Binder edits against the Thermomonospora Lrp/AsnC family leucine-responsive transcriptional regulator

Target, the Lrp/AsnC family leucine-responsive transcriptional regulator from Thermomonospora: MRAQIAVVDPAAAGRPLTMIVTVEIDRRGPQDPAALDRWLAAEPAVQQAWQVAGDADYTLVATARDAAGYRAFLRRLVAENPAVVRCRSGMVLETVKRGLAVPVEDD

Starting binder: SPEARLRLTLYMVKVLIEMLSDEHGLSPEDIEVLQRFGLKHPDEAVKIFARLFAEEATDEEIRDLIKSIREGKKPKEIYDEVIEALEERRRREQ

The two are predicted to dock like this:
Amino acid sequence: MRAQIAVVDPAAAGRPLTMIVTVEIDRRGPQDPAALDRWLAAEPAVQQAWQVAGDADYTLVATARDAAGYRAFLRRLVAENPAVVRCRSGMVLETVKRGLAVPVEDD
Amino acid sequence: SPEARLRLTLYMVKVLIEMLSDEHGLSPEDIEVLQRFGLKHPDEAVKIFARLFAEEATDEEIRDLIKSIREGKKPKEIYDEVIEALEERRRREQ
Repeated sequence: MRAQIAVVDPAAAGRPLTMIVTVEIDRRGPQDPAALDRWLAAEPAVQQAWQVAGDADYTLVATARDAAGYRAFLRRLVAENPAVVRCRSGMVLETVKRGLAVPVEDD
Repeated sequence: SPEARLRLTLYMVKVLIEMLSDEHGLSPEDIEVLQRFGLKHPDEAVKIFARLFAEEATDEEIRDLIKSIREGKKPKEIYDEVIEALEERRRREQ
């Protein structure tokens, strides 16, 4: 058994805002490329994070209590990670599906 | 439930107005215009305001939104105008 986790509705935990965040970085700078990965992995507001192909370099799922909490998160992300050039925020209007389950084939 | 869904939608409108107001330095009168539109058309307001915030709308685009609301344009017409303005700006920036 790899792990057991509790799946909590973010709104029930007092964090009703869910934001899809796209992050663009300056790939040519002198910054340690692993520094942002470590920052995102340790950041409690970040529920999920991926490096992606496309116009952005990262996609995040972030949660927040309110507007002020979300703005504070964005400020920390930018201030503590010099490689970050731009962030764009998409508010989740409705959750169609959320979970970690994957289909399992019988062998 | 329908009541819980409406409550969440209205909360999202409130958050979006706060974020747009902070970003663009909106006057109390302009904030009230957005609030009244959001109460009357909550689902449409969320889509319009969230899109403007996500696309980093300019002060002019926000001012044009407020003008269209004051003129009494229908929410679909306002949405179409917002999308057209955002797409036009993207083309100029390429």

All structures here are computed, and every effect on binding is a prediction that has not been tested by experiment.

How does a mutant with K47M and A54N, both in binder helix 3, compare with the starting design?

Prediction: It ranks lower, so the starting design remains the reference, the best design so far. Binder K47 only grazes target L93, and M47 has no lasting contact. Where A54 brushes target R88, S89 and G90, N54 packs against R88 and S89 and makes backbone-mediated hydrogen bonds with them. Binder E23 gains a salt bridge to target R71, but binder D22 and F53 stop packing against R71 and S89, respectively. Neither edit can be blamed alone.

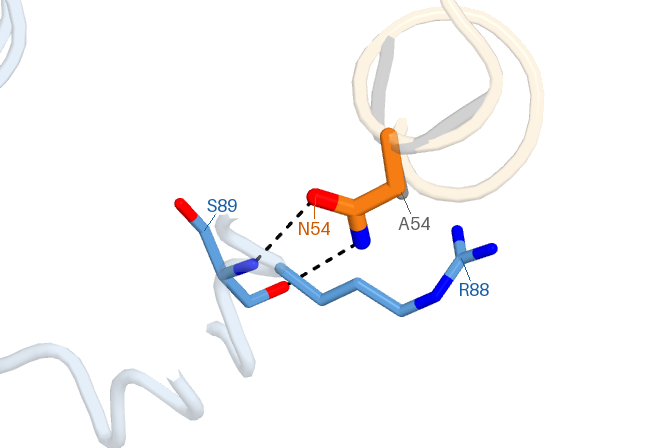
A54N beside target R88 and S89, with the old binder overlaid on the new pose, the old side chain gray, the new one orange and target residues blue. Only one of the repeated predictions is pictured each time, with dashes for its possible hydrogen bonds; the text follows the consensus of the predictions, so the two can differ.

What does D22Q, in binder helix 1, do?

Prediction: Predicted binding is essentially unchanged, and the edit is not kept. Binder D22 both rests against target R71 and forms a salt bridge with it. Neutral glutamine keeps only the packing, which suggests that it can make up for the missing charge pair in this background.

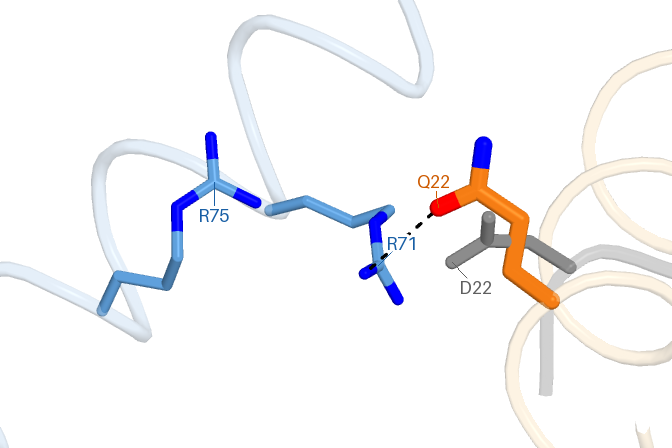
D22Q shown with target R71 and R75.

How does M19Y, in binder helix 1, fare?

Prediction: It is predicted to weaken binding greatly. The binder's M19 lies against A67 in a target helix. The mutant cannot be placed reliably on the target, so its contacts are unknown. Tyrosine's polar hydroxyl may be hard to accommodate here, though that is only an inference.

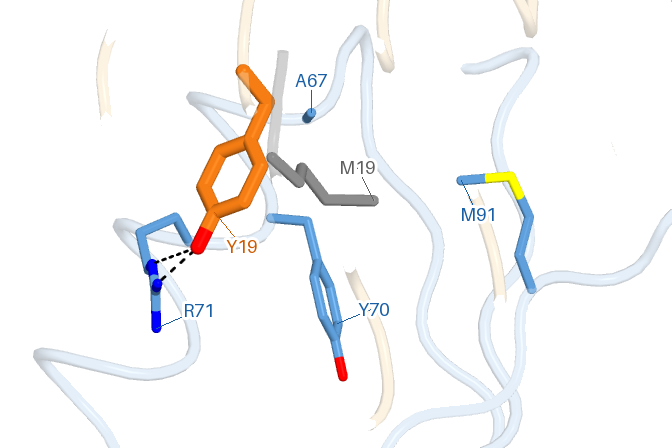
Binder edit M19Y shown with target A67, Y70, R71 and M91.

What follows from M12V, also in binder helix 1?

Prediction: A large predicted loss follows. Binder M12 contacts the hydrophobic target residues M91 and L93, while the valine mutant yields no trustworthy bound arrangement. A short, branched side chain plausibly fails to reach these residues, and valine is also less suited to a helix.

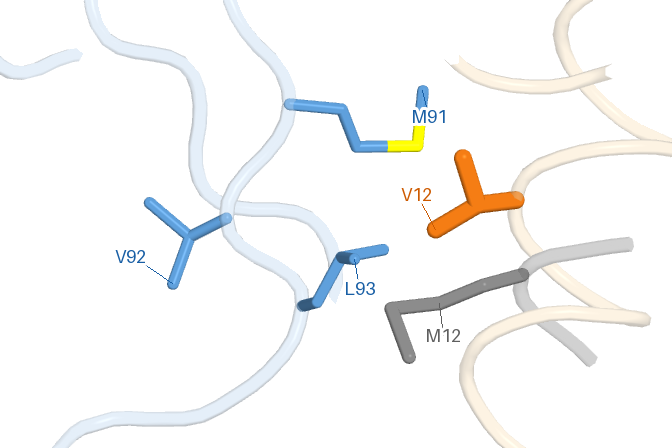
M12V shown with target M91, V92 and L93.

Where does a mutant with A54S, in binder helix 3, rank?

Prediction: It ranks higher and becomes the reference. Serine adds a small hydroxyl group but, like alanine, only skims target R88, S89 and G90. Elsewhere, packing is lost between binder D22 and target R71, and between binder V46 and target L93. These contacts do not explain the gain.

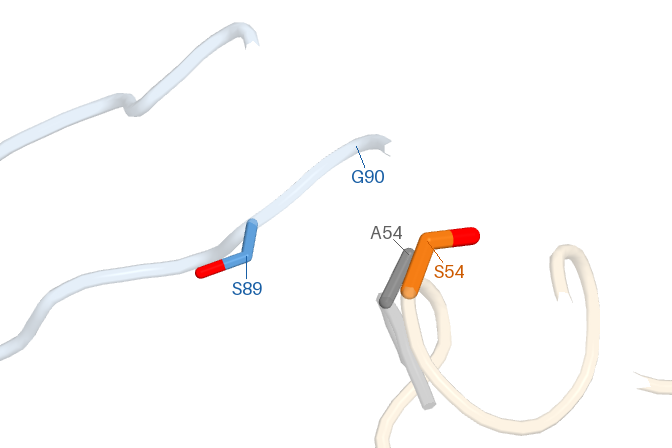
A54S shown with target S89 and G90.

What happens when S54A and E55N are made together in binder helix 3?

Prediction: Predicted binding is reduced, and the reference keeps S54 and E55. Alanine makes the same faint contacts as serine, and binder V46 returns to target L93. Binder E55 forms a salt bridge with target R88, whereas N55 has no stable partner. Undoing the favorable serine edit and removing the charge pair may both contribute.

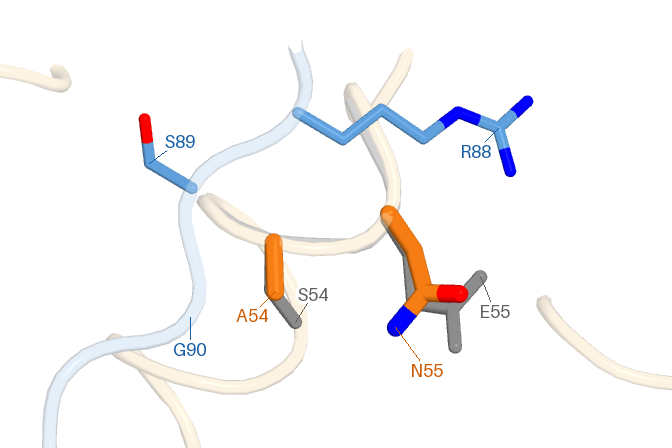
S54A and E55N shown with target R88, S89 and G90.

How does D22N, in binder helix 1, compare with the reference?

Prediction: The mutant ranks lower. Asparagine lies against target R71 but cannot preserve aspartate's salt bridge. Binder Y11 also loses target L17, although binder V46 and E56 gain packing with target L93 and R88, respectively. Since glutamine is tolerated at position 22 in the starting design, charge loss alone is probably not the whole explanation.

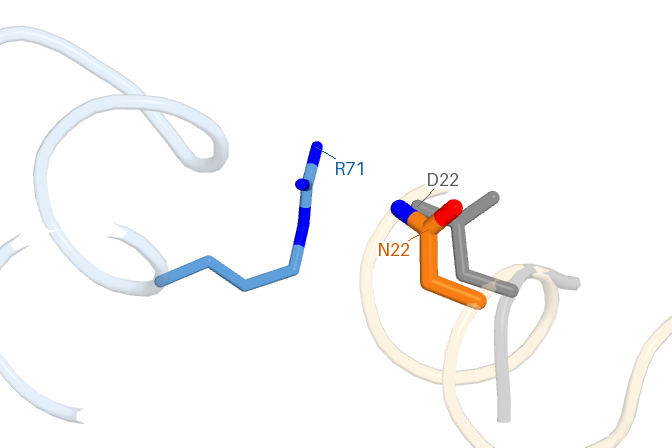
D22N shown with target R71.

What is the effect of M12E in binder helix 1?

Prediction: Predicted binding is sharply reduced. Glutamate still reaches target M91 and L93, as methionine does, but a negative charge against these nonpolar side chains is likely to be costly. Binder R5 also loses its salt bridge to target E94, and binder Y11 and V15 lose target L17 and A67, respectively. Binder V46 regains contact with target L93.

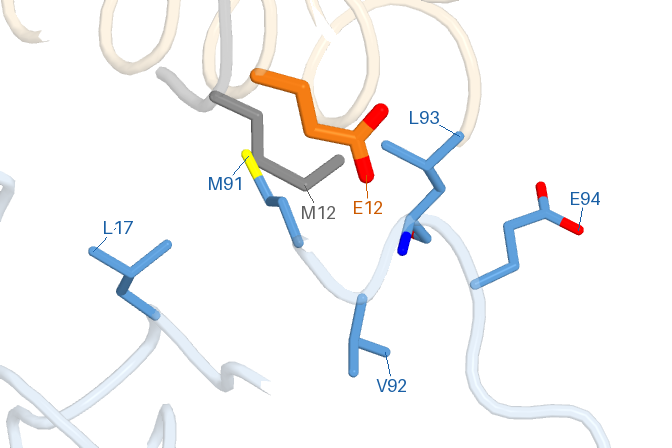
M12E shown with target L17, M91, V92, L93 and E94.

How does the design respond to E56W, in the loop after binder helix 3?

Prediction: It ranks far lower. In the reference, binder E56 forms salt bridges with R86 and R88 on a target strand. Tryptophan is bulky and uncharged, so it cannot supply these pairings. That may account for the loss, but the modeled complex is too uncertain to show what the ring touches.

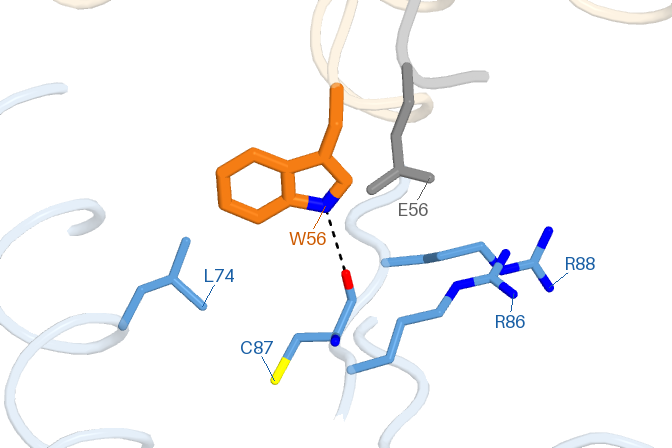
E56W shown with target L74, R86, C87 and R88.

What does M12Q do in binder helix 1?

Prediction: It is predicted to strengthen binding, and joins A54S in the new reference. Glutamine preserves methionine's packing against target M91 and L93 and adds hydrogen bonds to the backbone of target V92 and L93. Binder E56 also gains packing with target R88. Glutamine seems to suit this spot because it offers similar reach and a neutral amide that, unlike glutamate's carboxylate, can donate hydrogen bonds.

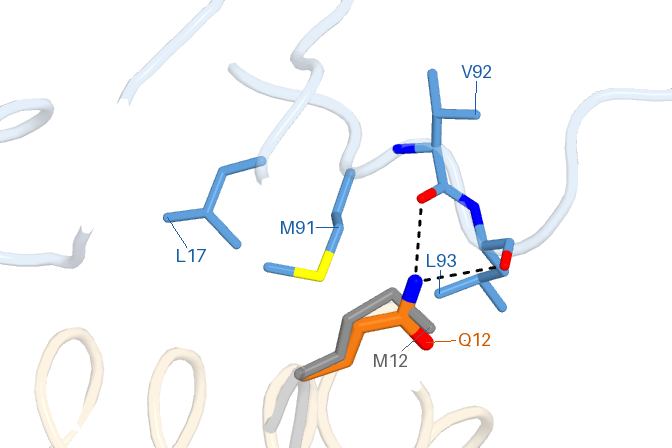
M12Q shown with target L17, M91, V92 and L93.

How does Q12Y fare at that same binder position?

Prediction: The result is a large predicted loss, so Q12 stays. Tyrosine retains the packing with target M91 and L93 and the hydrogen bond to the V92 backbone, but not the bond to L93. Binder V15 and E18 both lose contact with target A67, suggesting that the large ring disturbs how helix 1 sits.

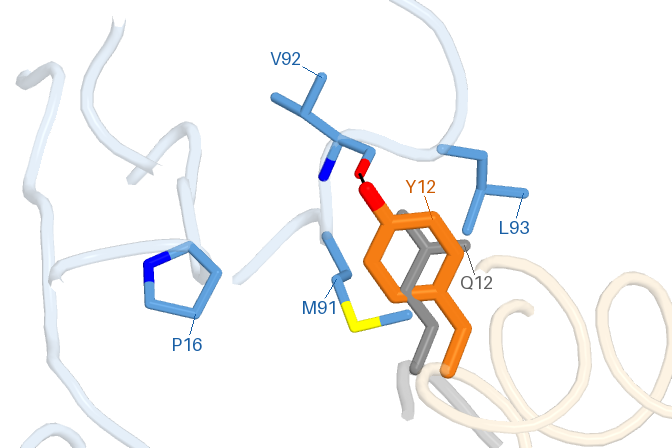
Q12Y shown with target P16, M91, V92 and L93.

Where does a mutant with E56M in the binder loop rank?

Prediction: It ranks lower than the reference. Methionine lies along target R86 and R88 without the salt bridges that glutamate makes to them, and binder Y11 loses contact with target L17. Nonpolar contact with these arginines appears to be an inadequate substitute for an opposite charge.

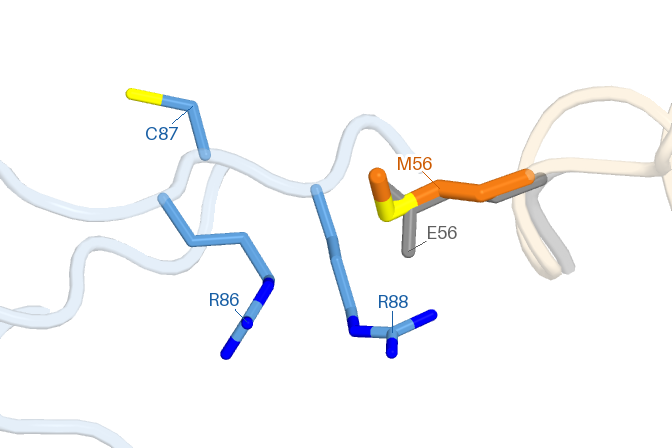
E56M shown with target R86, C87 and R88.

What comes of S54D in binder helix 3?

Prediction: Predicted binding is reduced, and serine is retained. In place of serine's glancing contacts, D54 packs against target G90 and makes backbone-mediated hydrogen bonds with target R88 and M91. Binder F53 also gains contact with target M19. The added contacts do not explain the loss, though stripping water from a charged group so near the target strand might outweigh them.

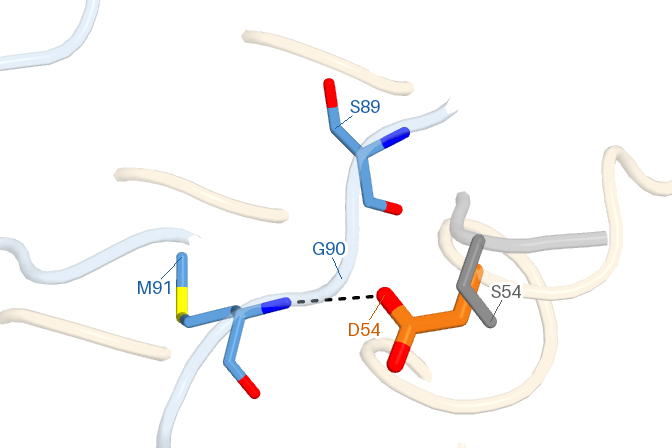
S54D shown with target S89, G90 and M91.

How does a mutant combining E18D in binder helix 1 with E56K in the loop compare?

Prediction: The pair is predicted to weaken binding, and neither edit is kept. Binder D18 maintains E18's contact with target A67 and adds a salt bridge to target R71. Binder K56 loses the salt bridges to target R86 and R88 and merely brushes C87 and R88. Reversing the charge beside these arginines is the likelier cause, given the other position 56 mutants, but the edits are not tested separately.

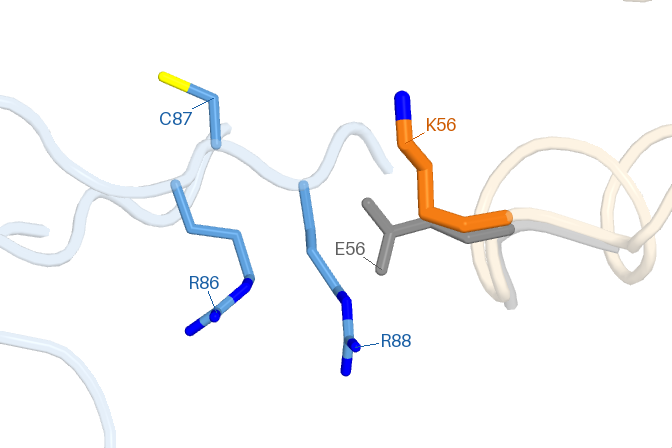
E56K shown with target R86, C87 and R88.

What happens with E55L in binder helix 3?

Prediction: This edit brings a predicted loss. In the current reference, binder E55 makes only marginal contact with target R88, and leucine makes no persistent contact with the target. So small a difference explains little, although glutamate may offer a longer-range attraction to the nearby arginines.

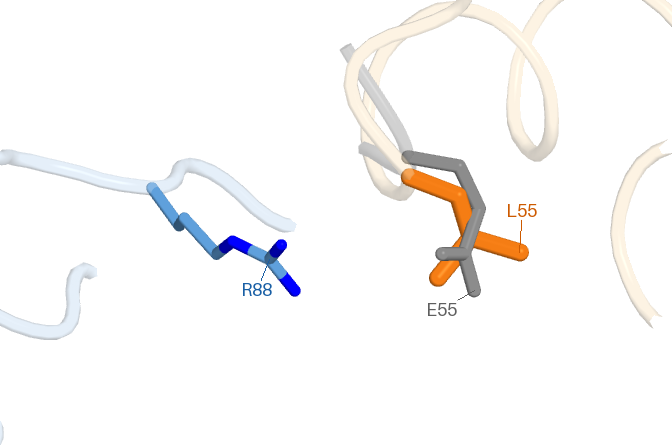
E55L shown with target R88.

What is the outcome of Y11F and M19F together in binder helix 1?

Prediction: Predicted binding is improved, and both edits are carried forward. Binder F11 keeps tyrosine's packing with target P16 and L17 while giving up its hydrogen bond to the target R65 backbone. In the reference, binder M19 touches target A67, Y70 and R71; F19 keeps A67 and Y70 and trades R71 for the target's own M19. A nonpolar ring may suit this largely hydrophobic patch better than the tyrosine tried in the starting background, but neither edit can be credited alone.

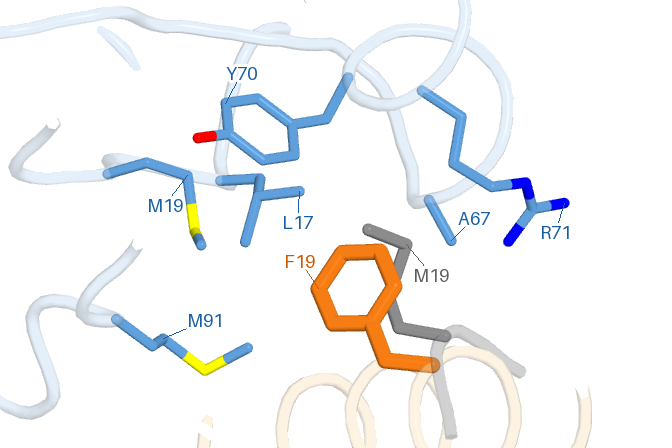
Binder edit M19F shown with target L17, M19, A67, Y70, R71 and M91.

The best design overall carries Y11F, M12Q, M19F and A54S. It ranks far higher than the starting binder, and its interface is predicted with confidence.

Final binder: SPEARLRLTLFQVKVLIEFLSDEHGLSPEDIEVLQRFGLKHPDEAVKIFARLFSEEATDEEIRDLIKSIREGKKPKEIYDEVIEALEERRRREQ

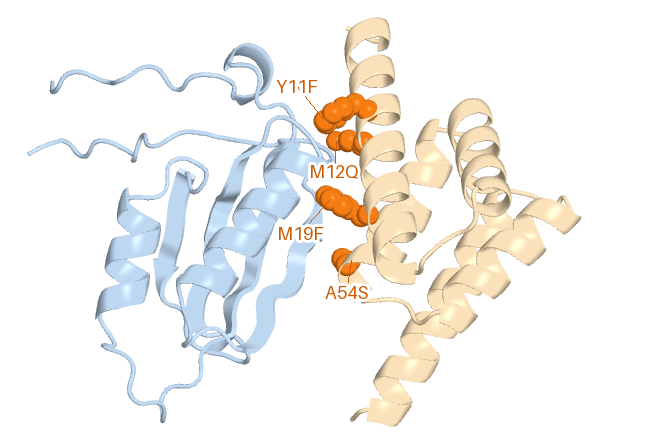
The whole final complex, with the target pale blue, the binder pale orange and the side chains that differ from the start as orange spheres.

Taken together, the predictions favor a binder whose helix 1 covers the target's hydrophobic surface. Binder F11 meets target P16 and L17, binder V15 meets target L17, A67 and M91, and binder L16 and E18 rest against target M91 and A67, respectively. Phenylalanine at binder position 19 reaches target M19, A67 and Y70 and is favored in combination with F11, whereas tyrosine at 19 brings a large predicted loss in the starting design. Binder position 12 does best with glutamine, which packs against target M91 and L93 while hydrogen bonding to the adjacent backbone. Short valine, charged glutamate and bulky tyrosine are all strongly disfavored there.

Opposite the target's arginines, the predictions favor acidic side chains. The clearest case is binder E56, paired with target R86 and R88, where every mutant with an aromatic, aliphatic or positive replacement ranks lower. Glutamate is also preferred at binder position 55. Binder D22 pairs with target R71, and glutamine is tolerated there in the starting design, while asparagine ranks lower in a later one.

In helix 3, binder V46 and A50 supply nonpolar contact with target L93, and binder F53 with target M19 and S89. Binder position 54 favors small, neutral serine. The mutants carrying aspartate or, alongside K47M, asparagine at that position make new hydrogen bonds yet rank lower, so added contacts alone are no assurance of stronger predicted binding.